The target is a DUF2284 domain-containing protein from Terrisporobacter.

Target sequence: MSELSYLNNSYVTEVFYKKIKVEDIIEDYIDVNTFLECCKQCPNYDTRWSCPPYDFDVIEYWKNYRYLHVLGYKFIFEEDVVLKTYDEEELNLFIKELFRKQMEFFYDKTKYLEEKYEDSISLAWGKCYKCDECTRKQSKKCRYENDLRYSIESLGGNVDKLSKDLFNIELKWAQRGKLPQYYFNSIGLLTKEDITITKDEF

Starting minibinder: NIIADDIREKIIEGIEIMKEWLREDGKEELEEVQKTKEDVEKLEDETLIKLFFKLMKELGIEAEPPFSSGFFQNFPRN

This is the structural model for those sequences.
Amino acid sequence: MSELSYLNNSYVTEVFYKKIKVEDIIEDYIDVNTFLECCKQCPNYDTRWSCPPYDFDVIEYWKNYRYLHVLGYKFIFEEDVVLKTYDEEELNLFIKELFRKQMEFFYDKTKYLEEKYEDSISLAWGKCYKCDECTRKQSKKCRYENDLRYSIESLGGNVDKLSKDLFNIELKWAQRGKLPQYYFNSIGLLTKEDITITKDEF
Amino acid sequence: NIIADDIREKIIEGIEIMKEWLREDGKEELEEVQKTKEDVEKLEDETLIKLFFKLMKELGIEAEPPFSSGFFQNFPRN
């Protein structure tokens, strides 16, 4: 627990939703070569089953579906806490715990949505955290193959551009020892049918 | 060019921010920190990306999937 855990009372959460056709995602937001070239330089490249390289065609993966549903969660901090400077280590502990709770919420949410909507698959927020050490480092199959999920960005999606275009929300670079005005975190649901996710399901 | 221009611009922004953090840490003598913004902007894409991840390593920042919310929001920072 961070010494700054009282900051949990200093933000509100707004929820955002947009449904977009996969054909438009492919046209405007997917750049497999750009993201693969960036990934190749990352020390985590080829160490997680949820990250490149893949034995499948990324564009064909998207084409198995017709719609992407983007659910975004914006944490908006009160002005007085944004103006302060905090001990960097303590602030990092607070943010780490905040995002750990977000990851748990997203896991539960994506499982609920996949069970409710037939022939759907979720796209996770960030990298896989299911194992302490991914079996890919040992060239062994995933321990949880049925729970393996990709993310919008690991399938070549430009999450920053998508957030700007769909919601008018810029993803901002961090500042040391300071809270931003907001964080914005999103997940996806790929569907074959033209369904609509309702507010009570967010 | 092997990466899209908007992504290249974001990487350059991140490089400049991390250079400033390294200066604050007293690491201004590193060759990577000494590069001007103009020098950084002239780098080939592969070298630019390598520089980005090298700066993250110098700061002890855990690598994130490129262009996720964690990549921009730099979270969690170690």
């Amino acid at each position: 627990m961070s010494e700054l855990s009282y900051l949990n009372n200093s933000y509100v959460t707004e929820v955002f939703y947009k449904k977009i056709k996969v054909e438009d995602i492919i046209e405007d937001y997917i750049d497999v070569n750009t993201f693969l070239e960036c990934c190749k330089q990352c020390p985590n490249y080829d160490t997680r089953w949820s990250c490149p390289p893949y034995d499948f065609d990324v564009i064909e993966y998207w084409k198995n579906y017709r719609y992407l549903h983007v659910l975004g969660y914006k944490f908006i901090f009160e002005e007085d806490v944004v103006l302060k400077t905090y001990d960097e280590e303590e602030l990092n502990l607070f943010i780490k715990e905040l995002f750990r709770k977000q990851m748990e919420f997203f896991y539960d949410k994506t499982k609920y949505l996949e069970e409710k909507y037939e022939d759907s698959i979720s796209l996770a927020w960030g990298k896989c955290y299911k194992c302490d050490e991914c079996t890919r480092k040992q060239s062994k199959k995933c321990r949880y193959e049925n729970d393996l999920r990709y993310s919008i960005e690991s399938l070549g999606g430009n999450v920053d551009k998508l957030s700007k275009d769909l919601f008018n929300i810029e993803l901002k670079w961090a500042q040391r020892g300071k809270l931003p005005q907001y964080y914005f975190n999103s997940i996806g649901l790929l569907t074959k049918e033209d369904i609509t996710i309702t507010k009570d399901e967010f | 060019n092997i990466i899209a221009d908007d992504i290249r611009e974001k990487i350059i922004e991140g490089i400049e921010i991390m250079k400033e953090w390294l200066r604050e840490d007293g690491k201004e003598e590193l060759e990577e920190v000494q590069k001007t913004k103009e020098d950084v902007e002239k780098l080939e894409d592969e070298t630019l990306i390598k520089l980005f991840f090298k700066l993250m390593k110098e700061l002890g920042i855990e690598a994130e999937p490129p262009f996720s919310s964690g990549f921009f929001q730099n979270f969690p920072r170690n």

All structures and binding effects described here are computed, and none has been measured.

## Variant 1: E62Q, R77K

The template, meaning the best design so far, is the starting minibinder. Its loop residue Glu62 forms a salt bridge with the target's Lys127, while Arg77 pairs with Glu88 and rests against Asn92. What do E62Q and R77K do?

Predicted binding is essentially unchanged, and the template stays. Gln62 only grazes Lys127, and Lys77 gives up Glu88 and Asn92, so neither salt bridge appears essential.

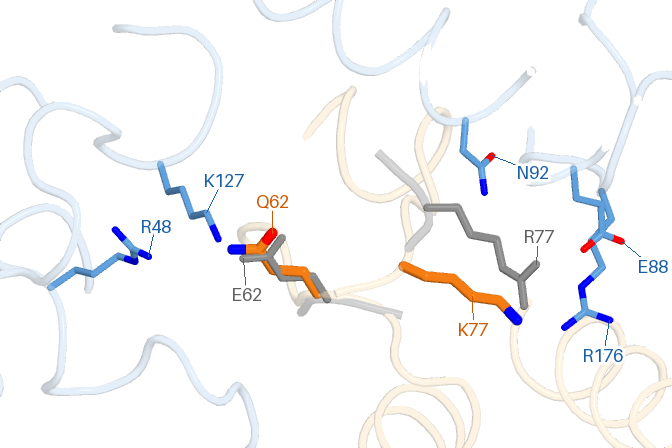
R77K and E62Q near the target's Glu88, Asn92 and Lys127, with old side chains gray, new ones orange and target residues blue. Here and below, any dashes link polar atoms that lie close in one sampled model; the description keeps to bonds found in a majority of the models.

## Variant 2: I11F, E13Q

In the binder's first helix, Ile11 and Glu13 hardly reach the target's Cys38 and Trp173, respectively. Do I11F and E13Q make a difference?

The variant ranks level with the template and is set aside. Phe11 meets Cys38, and Gln13 hydrogen-bonds to Trp173, but the binder's Phe71 loses its hold on that tryptophan, possibly offsetting the gains.

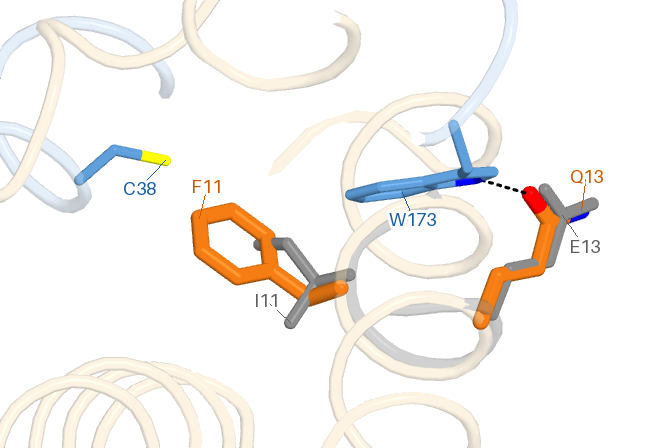
E13Q and I11F with the target's Cys38 and Trp173.

## Variant 3: P76R, R77I

In the binder's tail, Pro76 lies against the target's Lys96, and Arg77 engages Glu88 and Asn92. How do P76R and R77I fare?

No appreciable change in binding is predicted, so the template stands. Both new side chains merely brush the target, suggesting that the original tail contributes little.

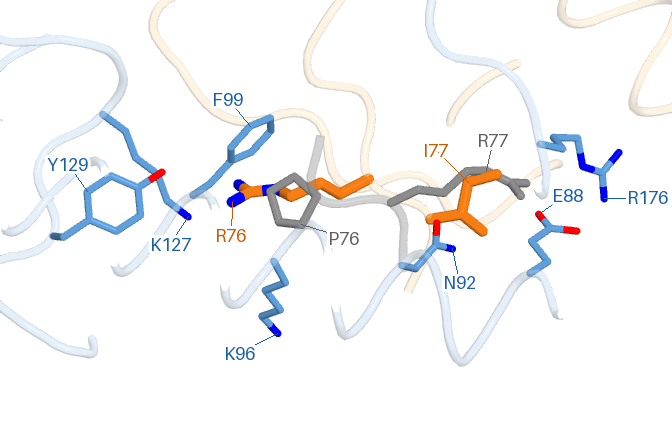
P76R and R77I near the target's Glu88, Asn92, Lys96 and Phe99.

## Variant 4: D25K, I49Q

The binder's Asp25, in helix 1, forms a salt bridge with the target's Arg176. Ile49, in helix 3, nestles against the target's Glu37, Cys38 and Gln41. What follows from D25K and I49Q?

This variant is predicted to bind far more weakly and is dropped. Lys25 loses the bridge and brings a like charge toward Arg176. Gln49 hydrogen-bonds to Glu37 and still touches Cys38 and Gln41, but an amide may suit this patch less than a hydrocarbon. Either substitution could be responsible.

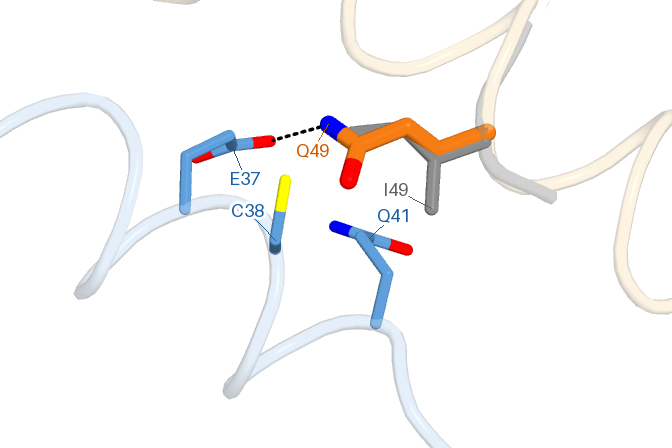
I49Q with the target's Glu37, Cys38 and Gln41.

## Variant 5: I7S, D25Q, I49N

Ile7, in the binder's first helix, covers the target's Thr34 and Phe35. What happens when I7S joins D25Q and I49N, at the positions facing Arg176 and the Cys38 patch?

The result ranks far lower and is discarded. Ser7 has no lasting partner, Gln25 scarcely reaches Arg176, and Asn49 retains only Cys38. Lost hydrophobic cover and lost charge pairing are both plausible causes. Because positions 25 and 49 again change together, their effects cannot be separated.

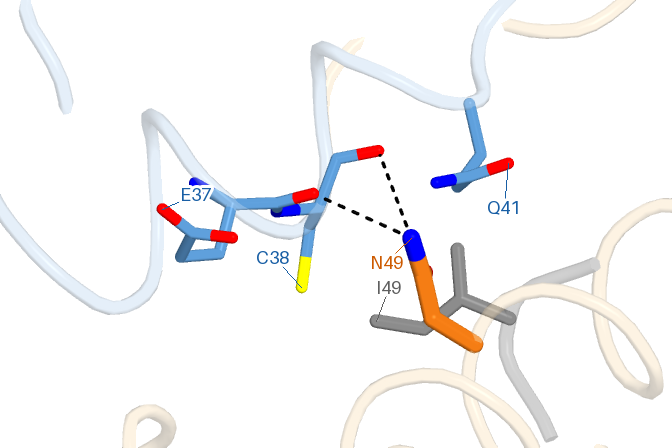
I49N with the target's Glu37, Cys38 and Gln41.

## Variant 6: E24V, K50R, F72Y

The binder's Glu24 also pairs with the target's Arg176, and Lys50 leans on Gln41. Phe72, in helix 4, sits against the target's Asp160, Leu171 and Trp173. How do E24V, K50R and F72Y compare?

They rank about the same, leaving the template in place. Val24 forfeits the salt bridge, Arg50 makes a backbone hydrogen bond to Gln41, and Tyr72 reproduces the phenylalanine's contacts. Glu24 seems dispensable, perhaps because Asp25 remains to pair with Arg176.

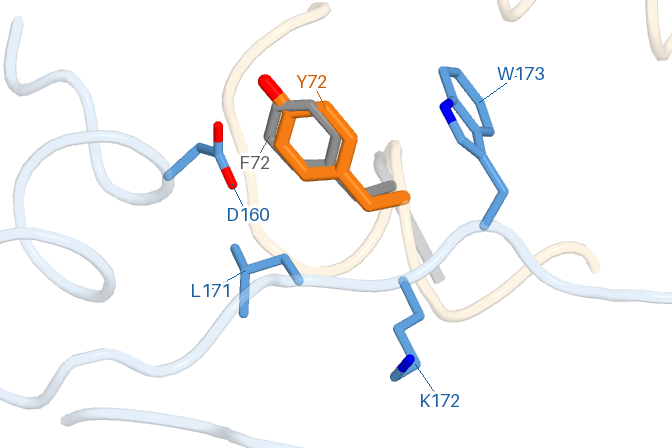
F72Y with the target's Asp160, Leu171, Lys172 and Trp173.

## Variant 7: F67T, F72R

The binder's loop residue Phe67 touches the target's Phe35 and Cys38, while Phe72 lies beside Asp160, Leu171 and Trp173. What is the effect of F67T and F72R?

The pair is predicted to boost binding, and this variant becomes the template. Thr67 keeps the phenylalanine's partners. Arg72 forms a salt bridge with Asp160, hydrogen-bonds to the Leu171 backbone and lies along Leu171, Lys172 and Trp173. Arginine plausibly fits because its long stem preserves packing while its charged tip complements the acid, though Thr67 may share the credit.

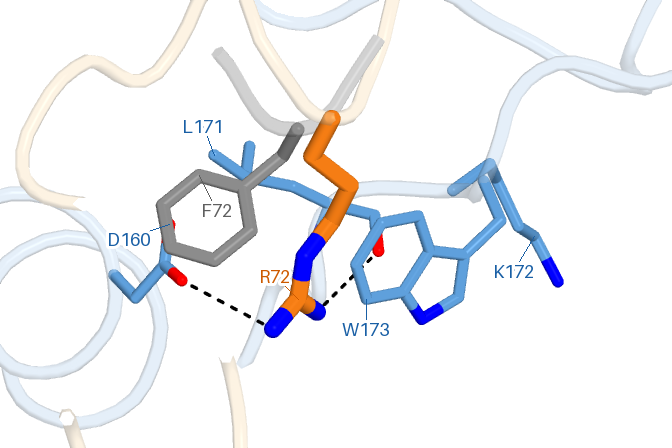
F72R with the target's Asp160, Leu171, Lys172 and Trp173.

## Variant 8: I3F, E13P, K50S

Near the binder's N-terminus, Ile3 rests on the target's Thr34. In this template Glu13 hydrogen-bonds to Trp173, and Lys50 touches Gln41. Where do I3F, E13P and K50S rank?

They rank far lower and are not kept. Phe3 still meets Thr34, and Ser50 bonds to Gln41 through the backbone, but Pro13 nearly loses Trp173. Proline lacks the amide hydrogen that a helix needs, so distortion of helix 1 is a likely, though unisolated, cause.

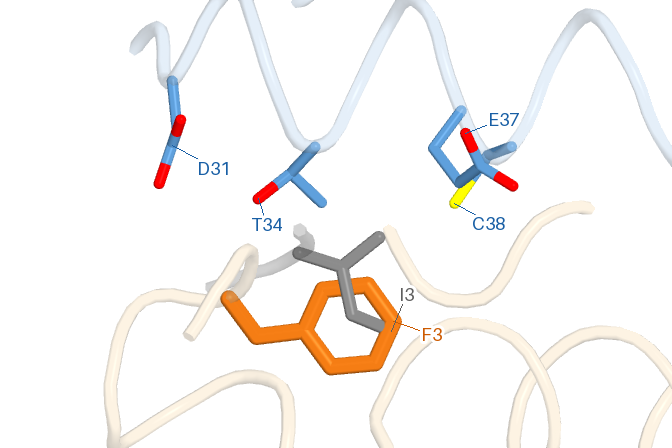
I3F near the target's Asp31, Thr34, Glu37 and Cys38.

## Variant 9: K10F, E13K, E62W

The binder's Lys10, in helix 1, pairs with the target's Asp160 and joins Glu13 against Trp173. Glu62 bridges to Lys127. What comes of K10F, E13K and E62W?

Predicted binding is diminished, and the template is retained. Phe10 and Lys13 both touch Trp173, but position 10's salt bridge and position 13's hydrogen bond disappear. Trp62 finds no stable partner. Since variant 1 tolerates losing the Lys127 bridge, the cost may lie in helix 1 or in the bulk of Trp62.

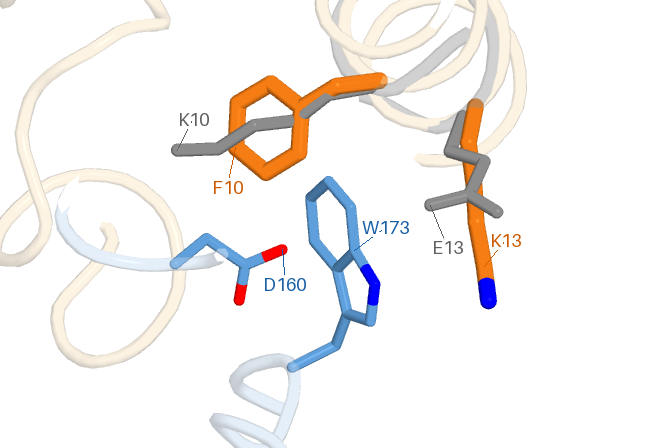
K10F and E13K with the target's Asp160 and Trp173.

## Variant 10: K10L, F53L, F71S

The binder's Phe53, in helix 3, spans the target's Gln41, Cys42 and Pro43. Phe71, in helix 4, adjoins Trp173, and Lys10 contacts both Trp173 and Asp160. How does the design respond to K10L, F53L and F71S?

It ranks far below the template and is abandoned. The complex cannot be modelled reliably, so new contacts are unknown. Removing a charge and two aromatic rings may undermine several parts of the interface at once.

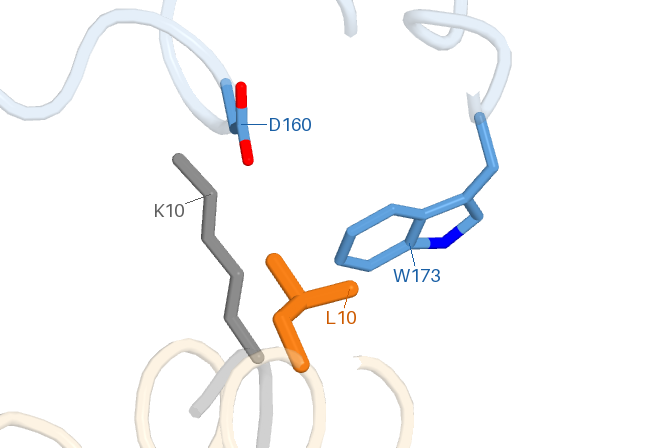
K10L near the target's Asp160 and Trp173, with the variant superimposed on the template's pose.

## Variant 11: L59F, F71L, F75Y

The binder's Leu59 and Phe75 only skim the target's Arg176 and Ala174, respectively, whereas Phe71 lies against Trp173. What do L59F, F71L and F75Y bring?

The variant is predicted to bind more weakly and is passed over. Phe59 remains peripheral, Tyr75 gains Ile95 and Ala174, and Leu71 hardly reaches Trp173. An aromatic ring at 71 may matter, although variant 2 loses that contact without a net penalty.

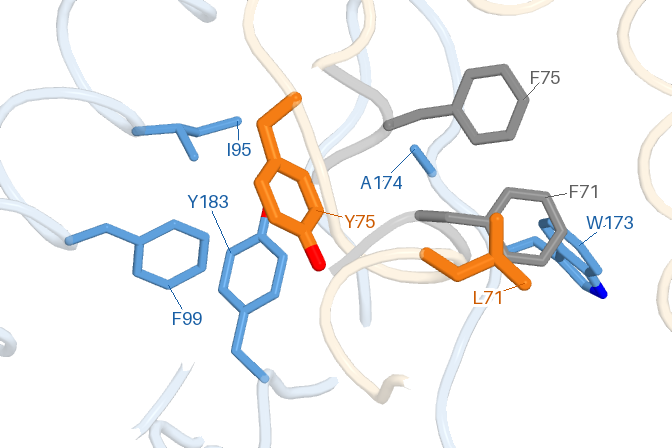
F75Y and F71L near the target's Ile95, Trp173 and Ala174.

## Variant 12: F53V, P66L

The binder's Phe53 covers the target's Gln41, Cys42 and Pro43, and Pro66, in the following loop, touches Cys38. What results from F53V and P66L?

These substitutions are predicted to diminish binding and are left behind. Val53 reaches only Gln41, while Leu66 contacts Phe35 and Ser154 in place of Cys38. Valine is probably too short to span its patch, and removing proline may also loosen the loop.

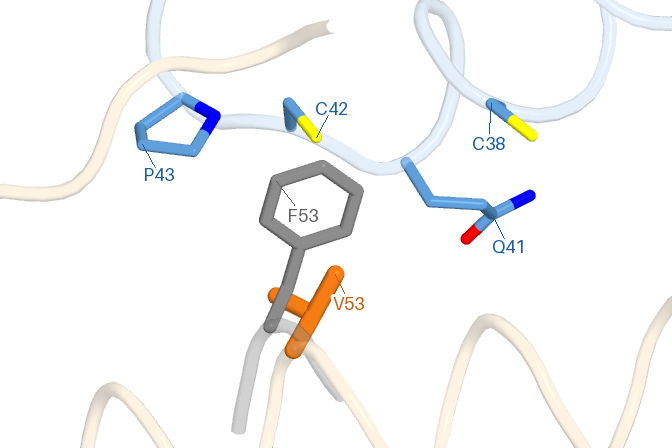
F53V with the target's Cys38, Gln41, Cys42 and Pro43.

## Variant 13: E62Y, E64L, R77L

In the binder's loops, Glu62 pairs with the target's Lys127, Glu64 grazes Cys42, and Arg77 sits near the similarly charged Arg176. How do E62Y, E64L and R77L perform?

The combination ranks lower, so the template holds. Leu77 settles against Asn92 and Ile95, but Tyr62 scarcely meets Lys127, and Leu64 has no consistent partner. Trading acids for hydrophobic groups that find little to cover may be the cost.

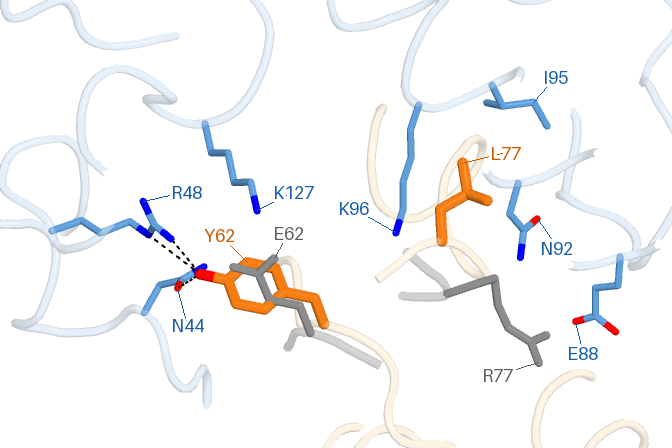
R77L and E62Y near the target's Asn92, Ile95 and Lys127.

## Variant 14: E62D, A63P, P76I

Beside the Glu62 bridge to the target's Lys127, the binder's Ala63 touches Pro43 and makes a backbone hydrogen bond to Asn44. Pro76 has no persistent contact in this template. What do E62D, A63P and P76I change?

The variant is predicted to bind more tightly and becomes the template. Asp62 preserves the salt bridge, Pro63 keeps alanine's contacts and adds a backbone hydrogen bond to Lys127, and Ile76 tucks against Ile95, Lys96 and Phe99. Proline may steady the loop while isoleucine covers a largely hydrophobic patch, but neither is tested alone.

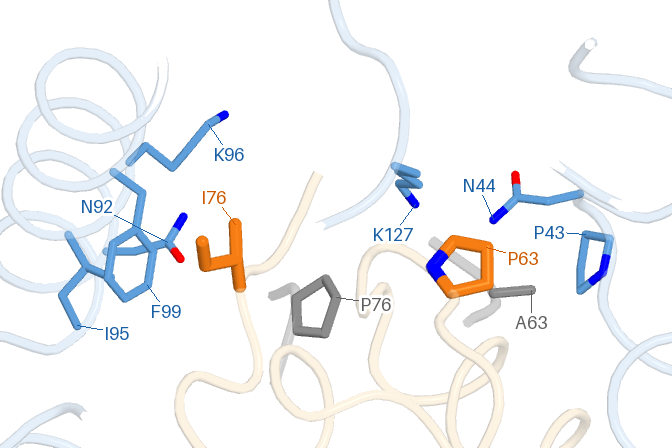
A63P and P76I near the target's Pro43, Asn44, Ile95, Lys96, Phe99 and Lys127.

## Variant 15: E46K, D62E, G70S

The binder's Glu46, in helix 3, brushes the target's Gln41, Asp62 pairs with Lys127, and Gly70, in helix 4, makes no regular contact. Do E46K, D62E and G70S shift the ranking?

It stays about level, and the template remains. Lys46 only grazes Glu37, Ser70 gains no partner, and Glu62 maintains the bridge. Either acid seems adequate at 62.

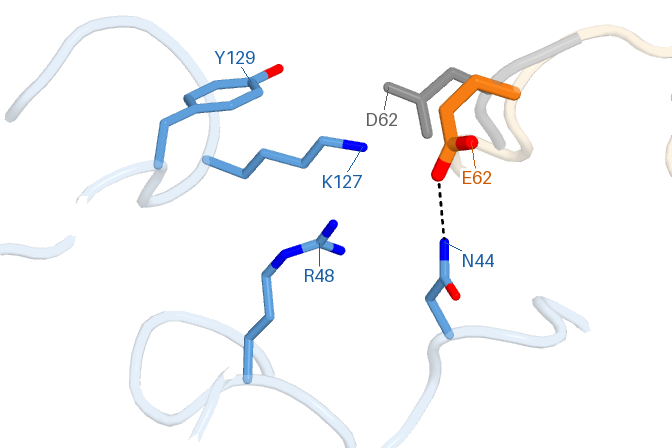
D62E near the target's Asn44, Lys127 and Tyr129.

## Variant 16: K50E, D62E

The binder's Lys50 rests against the target's Gln41, and Asp62 engages Lys127. What happens with K50E and D62E?

Predicted binding holds steady, and the template is unchanged. Glu62 again pairs with Lys127. Glu50, like arginine and serine before it, bonds to Gln41 through the backbone, which may explain why reversing its charge matters little.

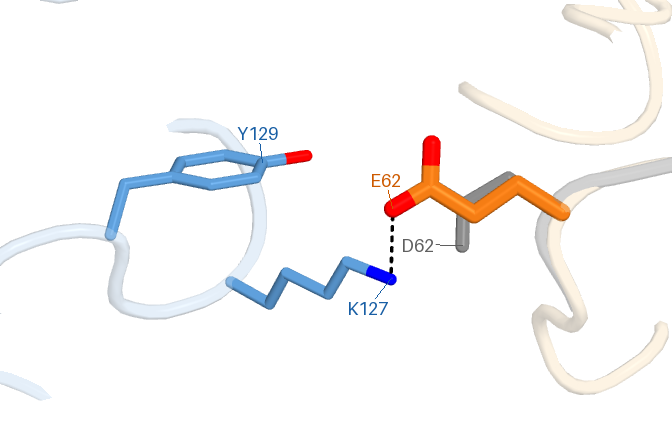
D62E with the target's Lys127 and Tyr129.

## Variant 17: F53Y, K57E, D62E

The binder's Phe53 lies across the target's Gln41, Cys42 and Pro43, Lys57 in the same helix has no lasting partner, and Asp62 bridges to Lys127. How do F53Y, K57E and D62E fare?

The variant ranks alongside the template without replacing it. Tyr53 preserves the ring's contacts and hydrogen-bonds to the Cys38 backbone. Glu57 stays unengaged, while Glu62 keeps Lys127 and adds a hydrogen bond to Asn44. The extra bonds yield no net gain, possibly because the binder's Pro63 and Ile76 lose contacts with Lys127 and Phe99.

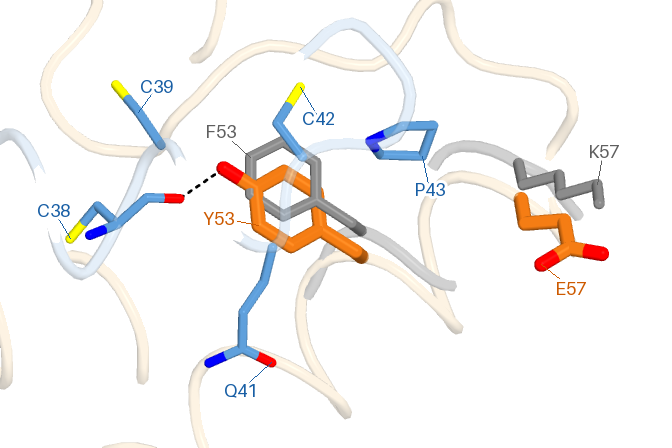
F53Y and K57E near the target's Cys38, Gln41, Cys42 and Pro43.

## What this target wants from a binder

The best design is variant 14, which carries E62D, A63P, F67T, F72R and P76I and ranks higher than the starting minibinder.

Its sequence is: NIIADDIREKIIEGIEIMKEWLREDGKEELEEVQKTKEDVEKLEDETLIKLFFKLMKELGIDPEPPTSSGFRQNFIRN

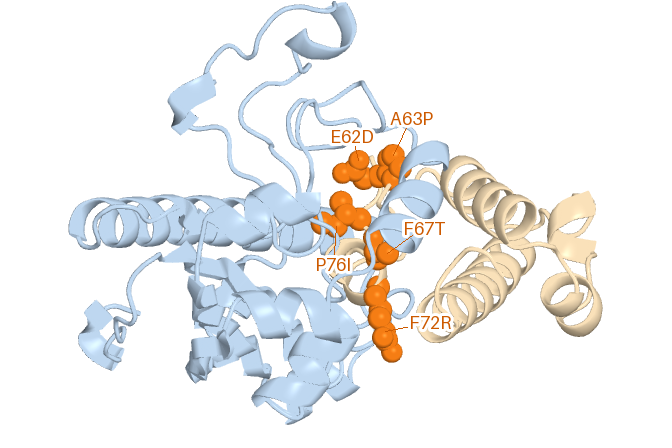
The final complex, with the target pale blue, the binder pale orange and side chains that differ from the start as orange spheres.

Most evidence comes from combined substitutions, so individual assignments are inferences. The predictions favor long, positive side chains at binder positions 10 and 72, facing the target's Asp160, and an acid at 25, facing Arg176. They favor hydrophobic residues at 7, 49 and 76, against the target's Thr34, Cys38 and Ile95/Phe99 patches, respectively. Aromatic rings appear to suit 53, across the target's Gln41 to Pro43, and 71, beside Trp173. In the binder's central loop, the favored pattern is either acid at 62, prolines at 63 and 66, and threonine at 67.

Binder positions 24, 50 and 77 appear more forgiving. The predictions weigh against proline within helix 1, smaller side chains at 53 and 71, and bulky aromatics at 62. They also disfavor removing the acid at 25 while making 49 polar, or stripping the charge from position 10.